# Helix Against Acidic Helix: A Minibinder for an HI0074-Family Substrate Binding Protein

A single tryptophan marks this site. It sits on a helical face of the target, a nucleotidyltransferase substrate binding protein of the HI0074 family from Pseudomonadota, amid acidic side chains and small nonpolar patches. The binder is an 80-residue helical minibinder.

Target: MTDHNPLATALWEAGRHLATLESALQDWHAAPPANLLELETDPETLRILDQLLFRFSKLQDALGSRLVPATLAALSEPFEDWPMIDRLNRLEKLGFIDVDNWLGWREIRNRLAHEYPEQPETRFAAIESAIAAAADLAAAYRAWRAKLKPSPCSDKSSDE

Starting binder: MFESFVKKQRKKLKSRKDRVIFYILAQRLRRRGPASILVLFSVLEAFLENNAKGFKEYLKKNAKENKNYKIAYVILKAFI

This is the structural model for those sequences.
Amino acid sequence: MTDHNPLATALWEAGRHLATLESALQDWHAAPPANLLELETDPETLRILDQLLFRFSKLQDALGSRLVPATLAALSEPFEDWPMIDRLNRLEKLGFIDVDNWLGWREIRNRLAHEYPEQPETRFAAIESAIAAAADLAAAYRAWRAKLKPSPCSDKSSDE
Amino acid sequence: MFESFVKKQRKKLKSRKDRVIFYILAQRLRRRGPASILVLFSVLEAFLENNAKGFKEYLKKNAKENKNYKIAYVILKAFI
Repeated sequence: MTDHNPLATALWEAGRHLATLESALQDWHAAPPANLLELETDPETLRILDQLLFRFSKLQDALGSRLVPATLAALSEPFEDWPMIDRLNRLEKLGFIDVDNWLGWREIRNRLAHEYPEQPETRFAAIESAIAAAADLAAAYRAWRAKLKPSPCSDKSSDE
Repeated sequence: MFESFVKKQRKKLKSRKDRVIFYILAQRLRRRGPASILVLFSVLEAFLENNAKGFKEYLKKNAKENKNYKIAYVILKAFI
């Protein structure tokens, strides 16, 4: 491990959360519950969901606190005094993220963390939205990571 | 194509809150076929007309006959 590079460290930290998140997503999709009652009466599926939601939150935090500033720094952007929304808008302009999607992921997390739904269909819909958002977050991180790597085909000519 | 179409339509909404809710809804209707696109158009129109609450009640009344309406209704209920 030779990485004194903040970008490489940020990518490594996010990758740890991604690996666990994707494992939880696979487990969830192997036998997804049809409704809240099935979910709440199946302790194994509840454990899968808890891990999934935890890593959904942790990956978002790792992206926001680590990868956002590390990416902007690697691109020589003078971001240090920018509020978070300005950092996100810049990354969107550079093609790394979609700000509406980012805020949607946070809204879903916030609804589940601070909301006590009183109807099972509404609560289950919020859970299903989190599952879909977690898959989108994973795909978005992978695309972000790929954009920071040289293309193998493009680097062939420099591999003299 | 679906993602790029959804992004284009979402940008017509001036409210960021409305765009965020539209993203959440589109995510849940993805891969449900052409009928789901019609539901997304109807939601977009309701937001542009400032009638999201009225349209939510319309969806509720028709949810038993249309699974895409049911999905749209429960998402709007959860996030509005």

The tryptophan is the target's Trp105. In the starting model, the binder's Tyr23, on helix 2, lay against it and hydrogen-bonded to both Trp105 and the target's Asp136. Around that center, binder Lys7, Arg10, Arg16 and Arg19 faced target Asp98 and Asp100, while binder Ile24 and Phe79 covered target Glu107 and Ile108. Helix 5 of the binder ran beside target Arg111, Glu121 and Ala125.

Structures and binding effects alike were computed, never measured; however reasonable they look, they remain predictions. Each variant was compared with the working design, which was replaced only when a variant was predicted to bind better.

## 1. Positions 7, 10, 11 and 78

For lysine 7 to proline, arginine 10 to tyrosine, lysine 11 to arginine and alanine 78 to aspartate, the predicted affinity was flagged sharply down, and the working design stayed as it was. On helix 1, Lys7 had paired with the target's Asp98, and Arg10 with Asp98 and Asp100; Lys11 had no steady contact. On helix 5, the backbone of Ala78 had hydrogen-bonded to target Arg111. The variant could not be placed reliably. Losing two positive charges opposite aspartates probably contributed, though the mutations were not separated.

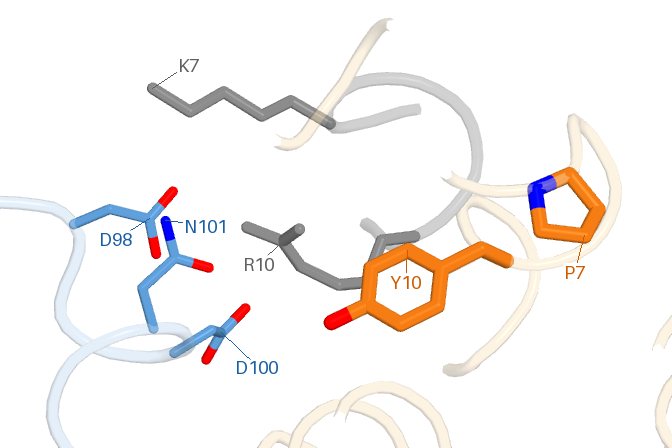
Lysine 7 to proline and arginine 10 to tyrosine near target Asp98, Asp100 and Asn101; old side chains are gray, new ones orange and target residues blue. The close-ups each come from a single predicted structure, whose polar contacts are dashed; the text counts only contacts that most of the models share.

## 2. Position 78

Introducing alanine 78 to isoleucine into helix 5 of the binder kept its predicted affinity about level, so the working design was retained. The larger side chain touched the target's Arg111, Thr122, Ala125 and Ala126. In exchange, the backbone hydrogen bond to Arg111 was no longer seen, and binder Phe79 lost its contact with target Ser129. The added nonpolar contact may simply have offset those losses.

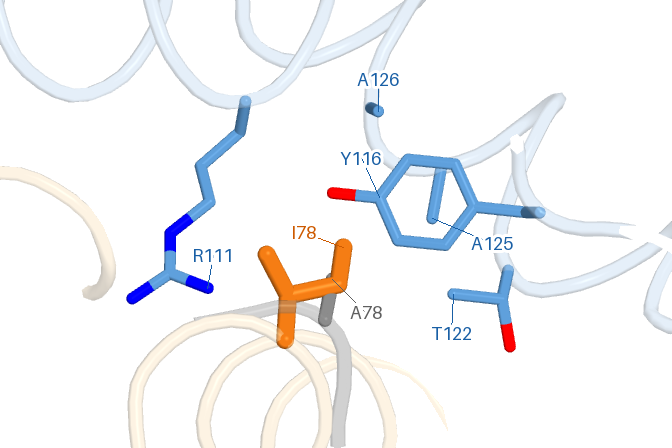
Alanine 78 to isoleucine beside target Arg111, Tyr116, Thr122, Ala125 and Ala126.

## 3. Position 24

It was isoleucine 24 to tryptophan, on helix 2, whose consequences were modelled next: predicted binding worsened greatly, and the working design was kept. Ile24 had rested against the target's Glu107 and Ile108. With tryptophan there, no trustworthy arrangement of the complex emerged. The likeliest reason is size, since tryptophan is much bulkier than the isoleucine this spot had held.

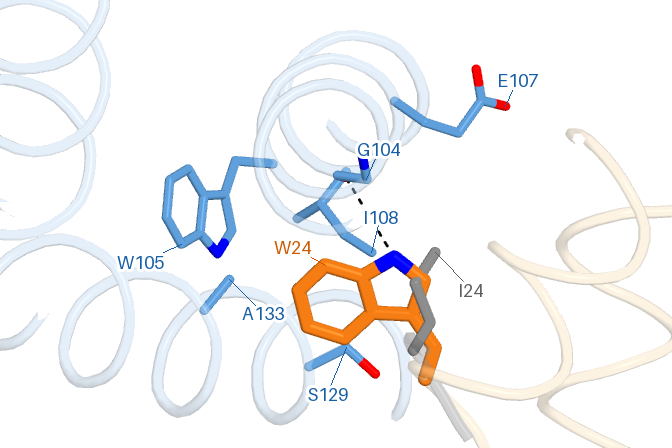
Isoleucine 24 to tryptophan near target Gly104, Trp105, Glu107, Ile108, Ser129 and Ala133.

## 4. Positions 10, 16, 28 and 74

Where arginine 10 to tryptophan, arginine 16 to histidine, arginine 28 to serine and valine 74 to glycine were made together, the binder's predicted affinity slipped a long way; the working design did not change. Arg10 had paired with target Asp98 and Asp100, Arg16 with Asp100, and Arg28, also on helix 2, with Glu128. Val74, on helix 5, had touched target Ala125. The model of the variant was too uncertain to read. Weakened charge pairing is a plausible cause, but no single mutation can be blamed.

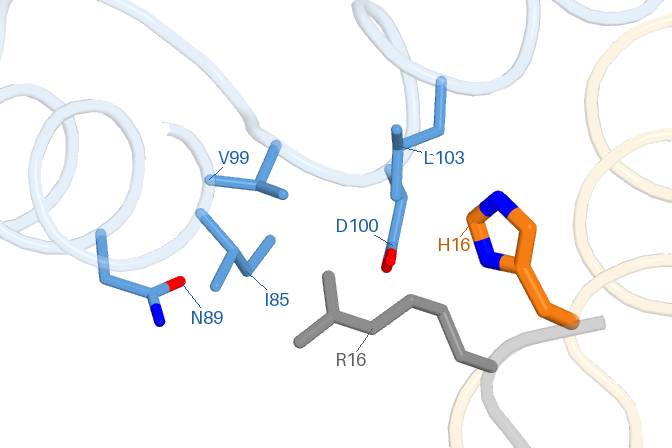
Arginine 16 to histidine, laid onto the earlier design's pose, near target Ile85, Asn89, Val99, Asp100 and Leu103.

## 5. Positions 27, 28, 49 and 74

For glutamine 27 to phenylalanine, arginine 28 to alanine, glutamate 49 to lysine and valine 74 to isoleucine, the predicted affinity was flagged far down, leaving the working design in place. On helix 2, Gln27 had hydrogen-bonded to the target's Asp136; Phe27 turned to target Ala132 and Ala133 instead. Ala28 kept only a faint touch on Ser129, without the former charge pair to Glu128. Ile74 met Glu121 and Thr122, while position 49 made no steady contact before or after. Binder Arg30 also lost its salt bridge with Asp136. The lost charge pairs may explain part of the drop.

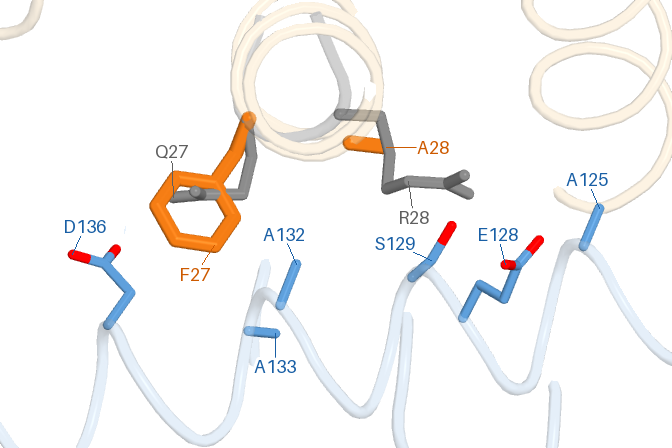
Glutamine 27 to phenylalanine and arginine 28 to alanine near target Ala125, Glu128, Ser129, Ala132, Ala133 and Asp136.

## 6. Position 27

Introducing glutamine 27 to isoleucine into the binder raised its predicted affinity, and this variant became the working design. The hydrogen bond from Gln27 to the target's Asp136 disappeared, as did binder Phe79's contact with Ser129. Ile27 settled against target Ala132 and Ala133. A nonpolar side chain probably suits those two alanines better than a polar one. The same alanines were touched by Phe27 in the previous variant, so that contact alone does not guarantee a good prediction.

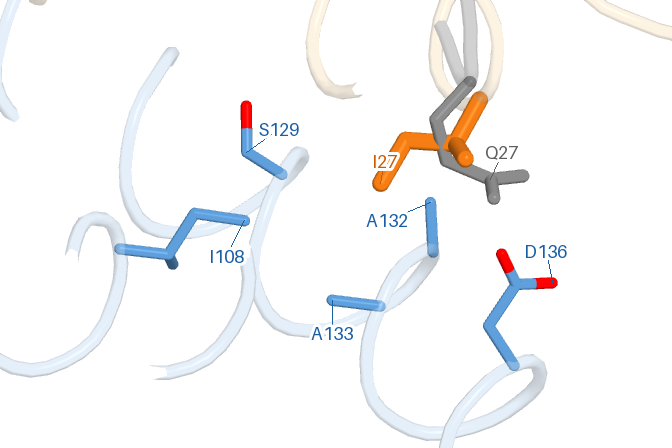
Glutamine 27 to isoleucine near target Ile108, Ser129, Ala132, Ala133 and Asp136.

## 7. Positions 16, 19, 23 and 79

It was the set arginine 16 to valine, arginine 19 to lysine, tyrosine 23 to phenylalanine and phenylalanine 79 to valine whose effect was computed here: predicted binding worsened severely, and the working design stood. On helix 2, Arg16 and Arg19 had both paired with target Asp100, and Tyr23 had bonded to Trp105 and Asp136. On helix 5, Phe79 had covered Glu107, Ile108 and Arg111. No dependable pose was found. Phenylalanine lacks tyrosine's hydroxyl, and valine lacks arginine's charge; either loss could matter, but the set leaves them entangled.

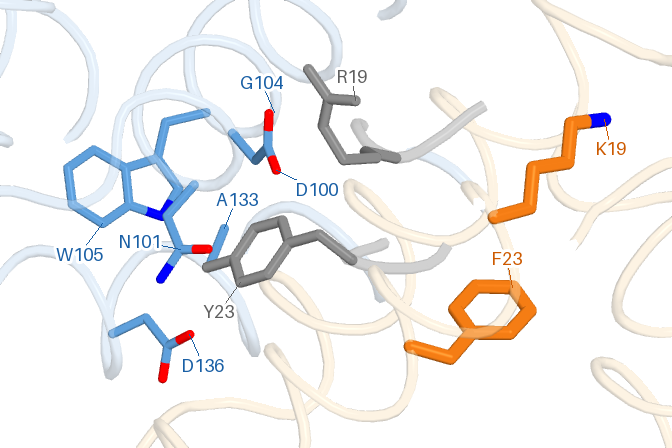
Arginine 19 to lysine and tyrosine 23 to phenylalanine, laid onto the earlier design's pose, near target Asp100, Asn101, Gly104, Trp105, Ala133 and Asp136.

## 8. Positions 20, 24, 30 and 79

Where valine 20 to isoleucine, isoleucine 24 to lysine, arginine 30 to asparagine and phenylalanine 79 to tryptophan were combined, predicted affinity slipped drastically, and the working design was kept. Val20 and Ile24, on helix 2, had touched target Leu103 and a patch of Gly104, Glu107 and Ile108. Arg30, in a loop, had paired with Asp136, and Phe79 had covered Glu107, Ile108 and Arg111. The variant's placement was unreliable. Uncharged asparagine cannot replace arginine's salt bridge, which may be one factor among several.

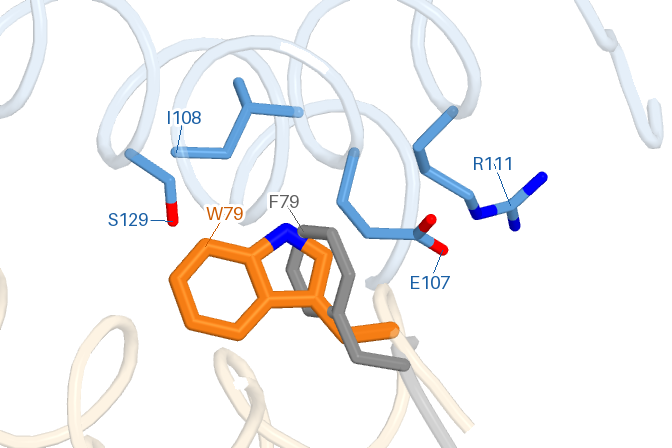
Phenylalanine 79 to tryptophan, laid onto the earlier design's pose, near target Glu107, Ile108, Arg111 and Ser129.

## 9. Positions 7, 10, 23 and 27

For lysine 7 to glutamate, arginine 10 to histidine, tyrosine 23 to asparagine and isoleucine 27 to valine, the predicted affinity was flagged steeply down, with the working design unchanged. Lys7 and Arg10 had paired with target Asp98, Tyr23 had lain on Trp105, and Ile27 had touched Ala132 and Ala133. The model could not settle the variant on the target. Glutamate opposite Asp98 sets like charges against each other, a likely handicap, though its share of the loss is unknown.

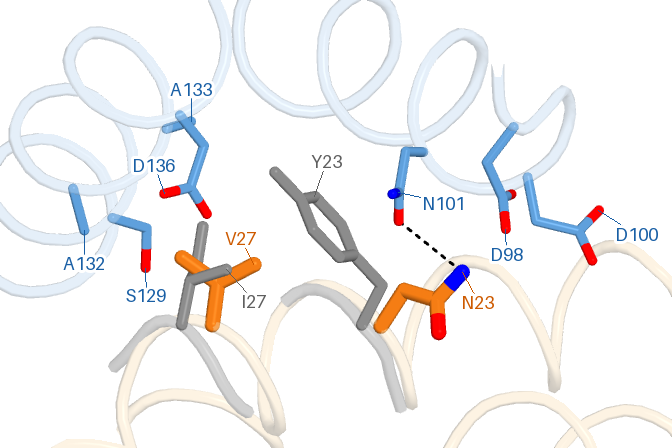
Tyrosine 23 to asparagine and isoleucine 27 to valine, with target Asp98, Asp100, Asn101, Ser129, Ala132, Ala133 and Asp136 drawn.

## 10. Position 74

Introducing valine 74 to tyrosine into helix 5 kept the binder's predicted affinity about the same, so the working design remained. Val74 had touched the target's Ala125; Tyr74 reached Glu121 and Thr122 instead. Binder Phe79 regained Ser129, but Arg16 lost its contact with Val99 and Lys70 its salt bridge with Glu121. Gains and losses appear to have roughly cancelled.

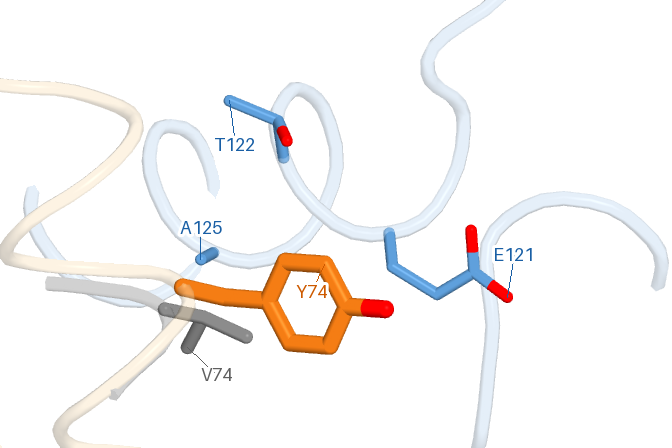
Valine 74 to tyrosine near target Glu121, Thr122 and Ala125.

## 11. Position 12

It was lysine 12 to serine, on helix 1, whose consequences were modelled in this variant: predicted binding held about level, and the working design was retained. Neither side chain had a steady partner on the target. With no contact to lose, little change would be expected.

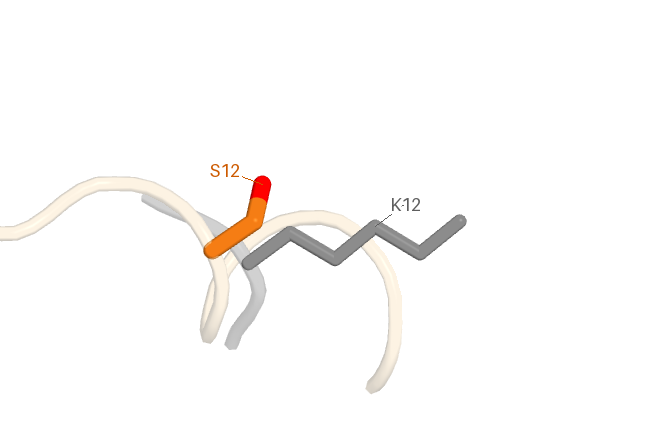
Lysine 12 to serine, with no target residue close enough to be drawn.

## 12. Positions 21, 42, 74 and 78

Where isoleucine 21 to valine, serine 42 to leucine, valine 74 to tyrosine and alanine 78 to isoleucine were made together, the binder's predicted affinity climbed, and the variant became the working design. Positions 21 and 42, on helices 2 and 3, had no steady target contact before or after. On helix 5, Tyr74 now hydrogen-bonded to target Glu121 and touched Thr122 and Ala125. Ile78 kept its backbone bond to Arg111 while its side chain met Arg111, Thr122, Ala125 and Ala126. Binder Lys77 gained hydrogen bonds to Gln119 and Thr122.

The larger helix 5 side chains may help together, since each alone had been predicted roughly neutral, Ile78 in the earlier background. The contributions of Val21 and Leu42 remain unresolved.

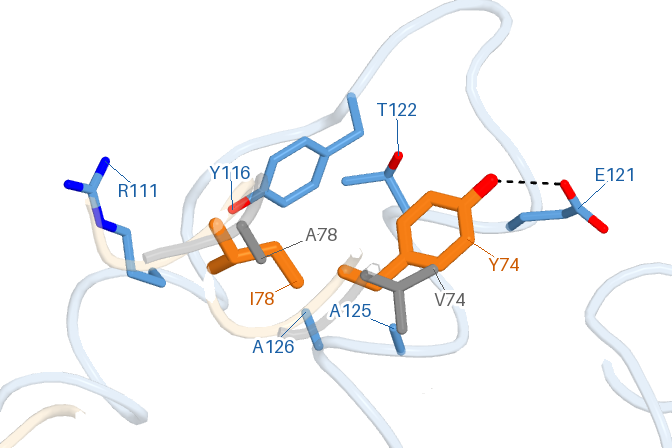
Valine 74 to tyrosine and alanine 78 to isoleucine near target Arg111, Tyr116, Glu121, Thr122, Ala125 and Ala126.

## 13. Positions 10, 20, 78 and 79

For arginine 10 to alanine, valine 20 to alanine, isoleucine 78 to valine and phenylalanine 79 to glutamine, the predicted affinity was flagged far down, and the working design held its place. Arg10 had paired with target Asp98 and Asp100, Val20 had touched Asp100 and Leu103, and Ile78 and Phe79 had covered much of the surface around Arg111. No usable pose resulted. Alanine cannot supply arginine's charge, a probable part of the loss, but the four effects cannot be divided.

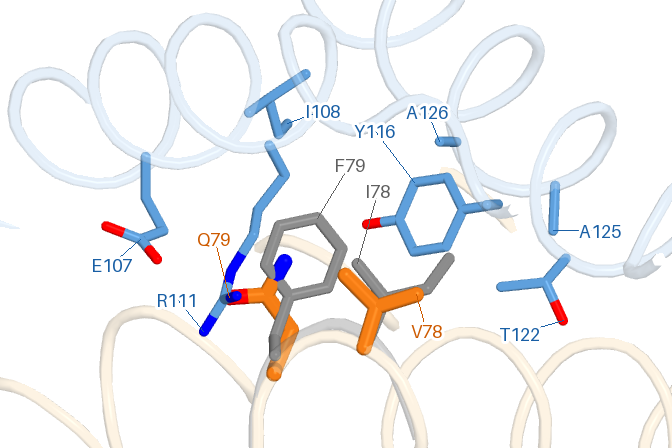
Isoleucine 78 to valine and phenylalanine 79 to glutamine, laid onto the earlier design's pose, near target Glu107, Ile108, Arg111, Tyr116, Thr122, Ala125 and Ala126.

## 14. Position 19

Introducing arginine 19 to phenylalanine into helix 2 lowered the binder's predicted affinity greatly, so the working design was kept. Arg19 had both touched the target's Asp100 and formed a salt bridge with it. The variant yielded no pose worth interpreting. Phenylalanine offers no charge to an aspartate, which probably accounts for much of the damage.

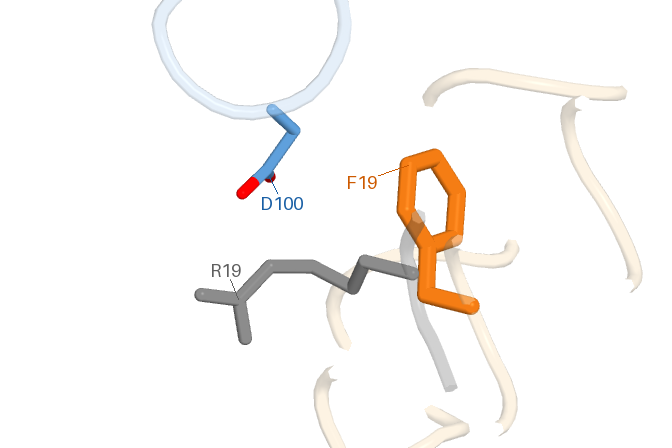
Arginine 19 to phenylalanine near target Asp100.

## 15. Position 23

It was tyrosine 23 to tryptophan whose effect was computed next: predicted binding worsened greatly, and the working design stayed. Tyr23 had touched target Asn101, Gly104, Trp105 and Asp136, with hydrogen bonds to the last two. Trp23 bonded to Asn101 and still touched Asp136, but left Gly104 and Trp105. Binder Arg16, Ile24 and Arg28 each lost a contact as well. Tryptophan is aromatic but has no hydroxyl, so the missing tyrosine hydrogen bonds are a reasonable explanation.

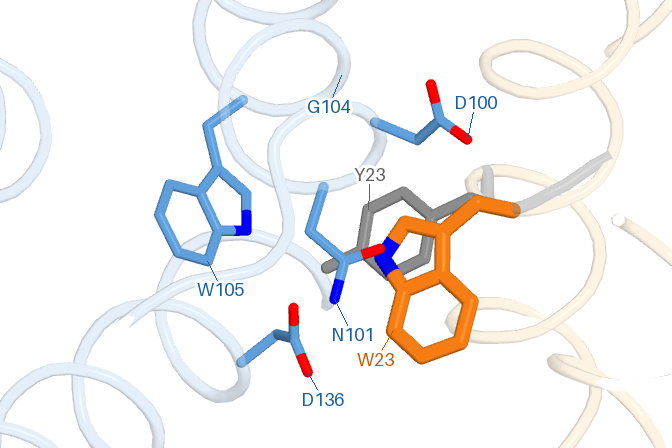
Tyrosine 23 to tryptophan near target Asp100, Asn101, Gly104, Trp105 and Asp136.

## 16. Position 16

Where arginine 16 to proline was made, on helix 2, the binder's predicted affinity slipped clearly, and the working design was unchanged. Arg16 had touched the target's Val99 and Leu103 and paired with Asp100; Pro16 had no steady contact. Small shifts followed at binder Val20, Ile24 and Tyr74. Proline is shorter and uncharged, so it probably could not replace arginine's pairing.

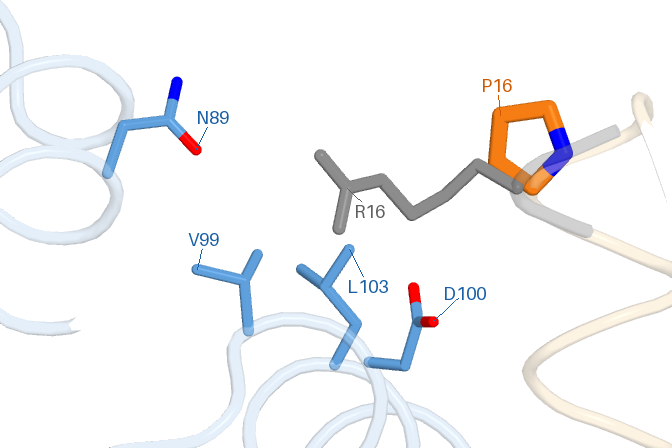
Arginine 16 to proline near target Asn89, Val99, Asp100 and Leu103.

## 17. Position 28

For arginine 28 to asparagine, on helix 2, the predicted affinity was flagged flat, and the working design was retained. The salt bridge with the target's Glu128 was lost, but Asn28 hydrogen-bonded to Ser129. Binder Arg30 gained a hydrogen bond to the backbone of target Ala132, while Tyr23 lost its contact with Asp136. A polar, uncharged side chain seems able to serve here.

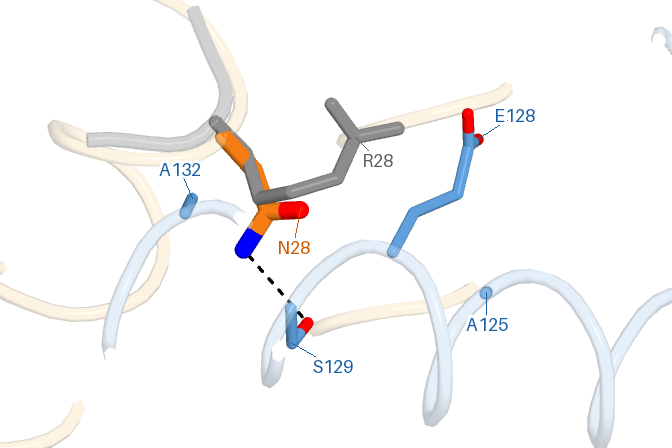
Arginine 28 to asparagine near target Ala125, Glu128, Ser129 and Ala132.

## 18. Position 19 again

Introducing arginine 19 to asparagine lowered the binder's predicted affinity plainly, and the working design stood. Asn19 still touched the target's Asp100 but formed no salt bridge. Binder Arg10 also lost its pairing with Asp100, and Arg16 and Tyr23 each lost a contact. Asparagine is polar but neutral, so the result again points to charge.

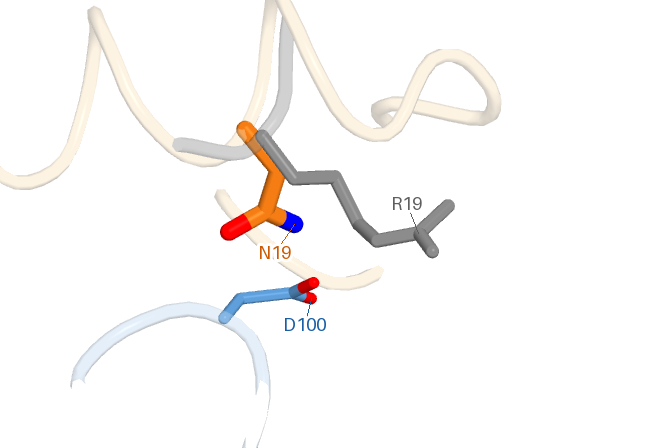
Arginine 19 to asparagine near target Asp100.

## The best design

The best design overall was the variant combining valine 21, leucine 42, tyrosine 74 and isoleucine 78 with the earlier isoleucine 27. It was predicted to bind far better than the starting binder.

Best binder: MFESFVKKQRKKLKSRKDRVVFYILAIRLRRRGPASILVLFLVLEAFLENNAKGFKEYLKKNAKENKNYKIAYYILKIFI

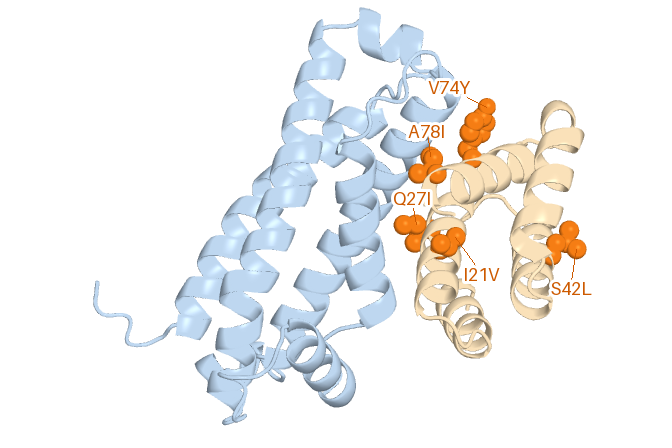
The whole final complex, with the target pale blue, the binder pale orange and the side chains that differ from the start shown as orange spheres.

## What this target wants from a binder

The predictions favor positive charge opposite the target's Asp98 and Asp100. Arginine is the supported choice at binder positions 16 and 19: proline at 16 and phenylalanine or asparagine at 19 each lowered predicted affinity alone. Lys7 and Arg10 fit the same pattern, but were changed only within larger sets.

Tyrosine is favored at position 23, beside Trp105 and Asp136; tryptophan alone was predicted far worse there. Position 24 favors isoleucine over bulky tryptophan. At position 27, against Ala132 and Ala133, isoleucine is favored over glutamine, while phenylalanine and valine were never tested alone.

On helix 5, tyrosine 74 and isoleucine 78 are favored as part of a combination, not as proven single gains. Phe79 makes broad contact with Glu107, Ile108 and Arg111, and every set that replaced it was predicted far worse, though never in isolation. Position 28 appears to tolerate asparagine, and position 12, away from the target, tolerates serine.

The predictions advise against removing charge at positions 16 and 19, enlarging position 24, or giving up the tyrosine at 23.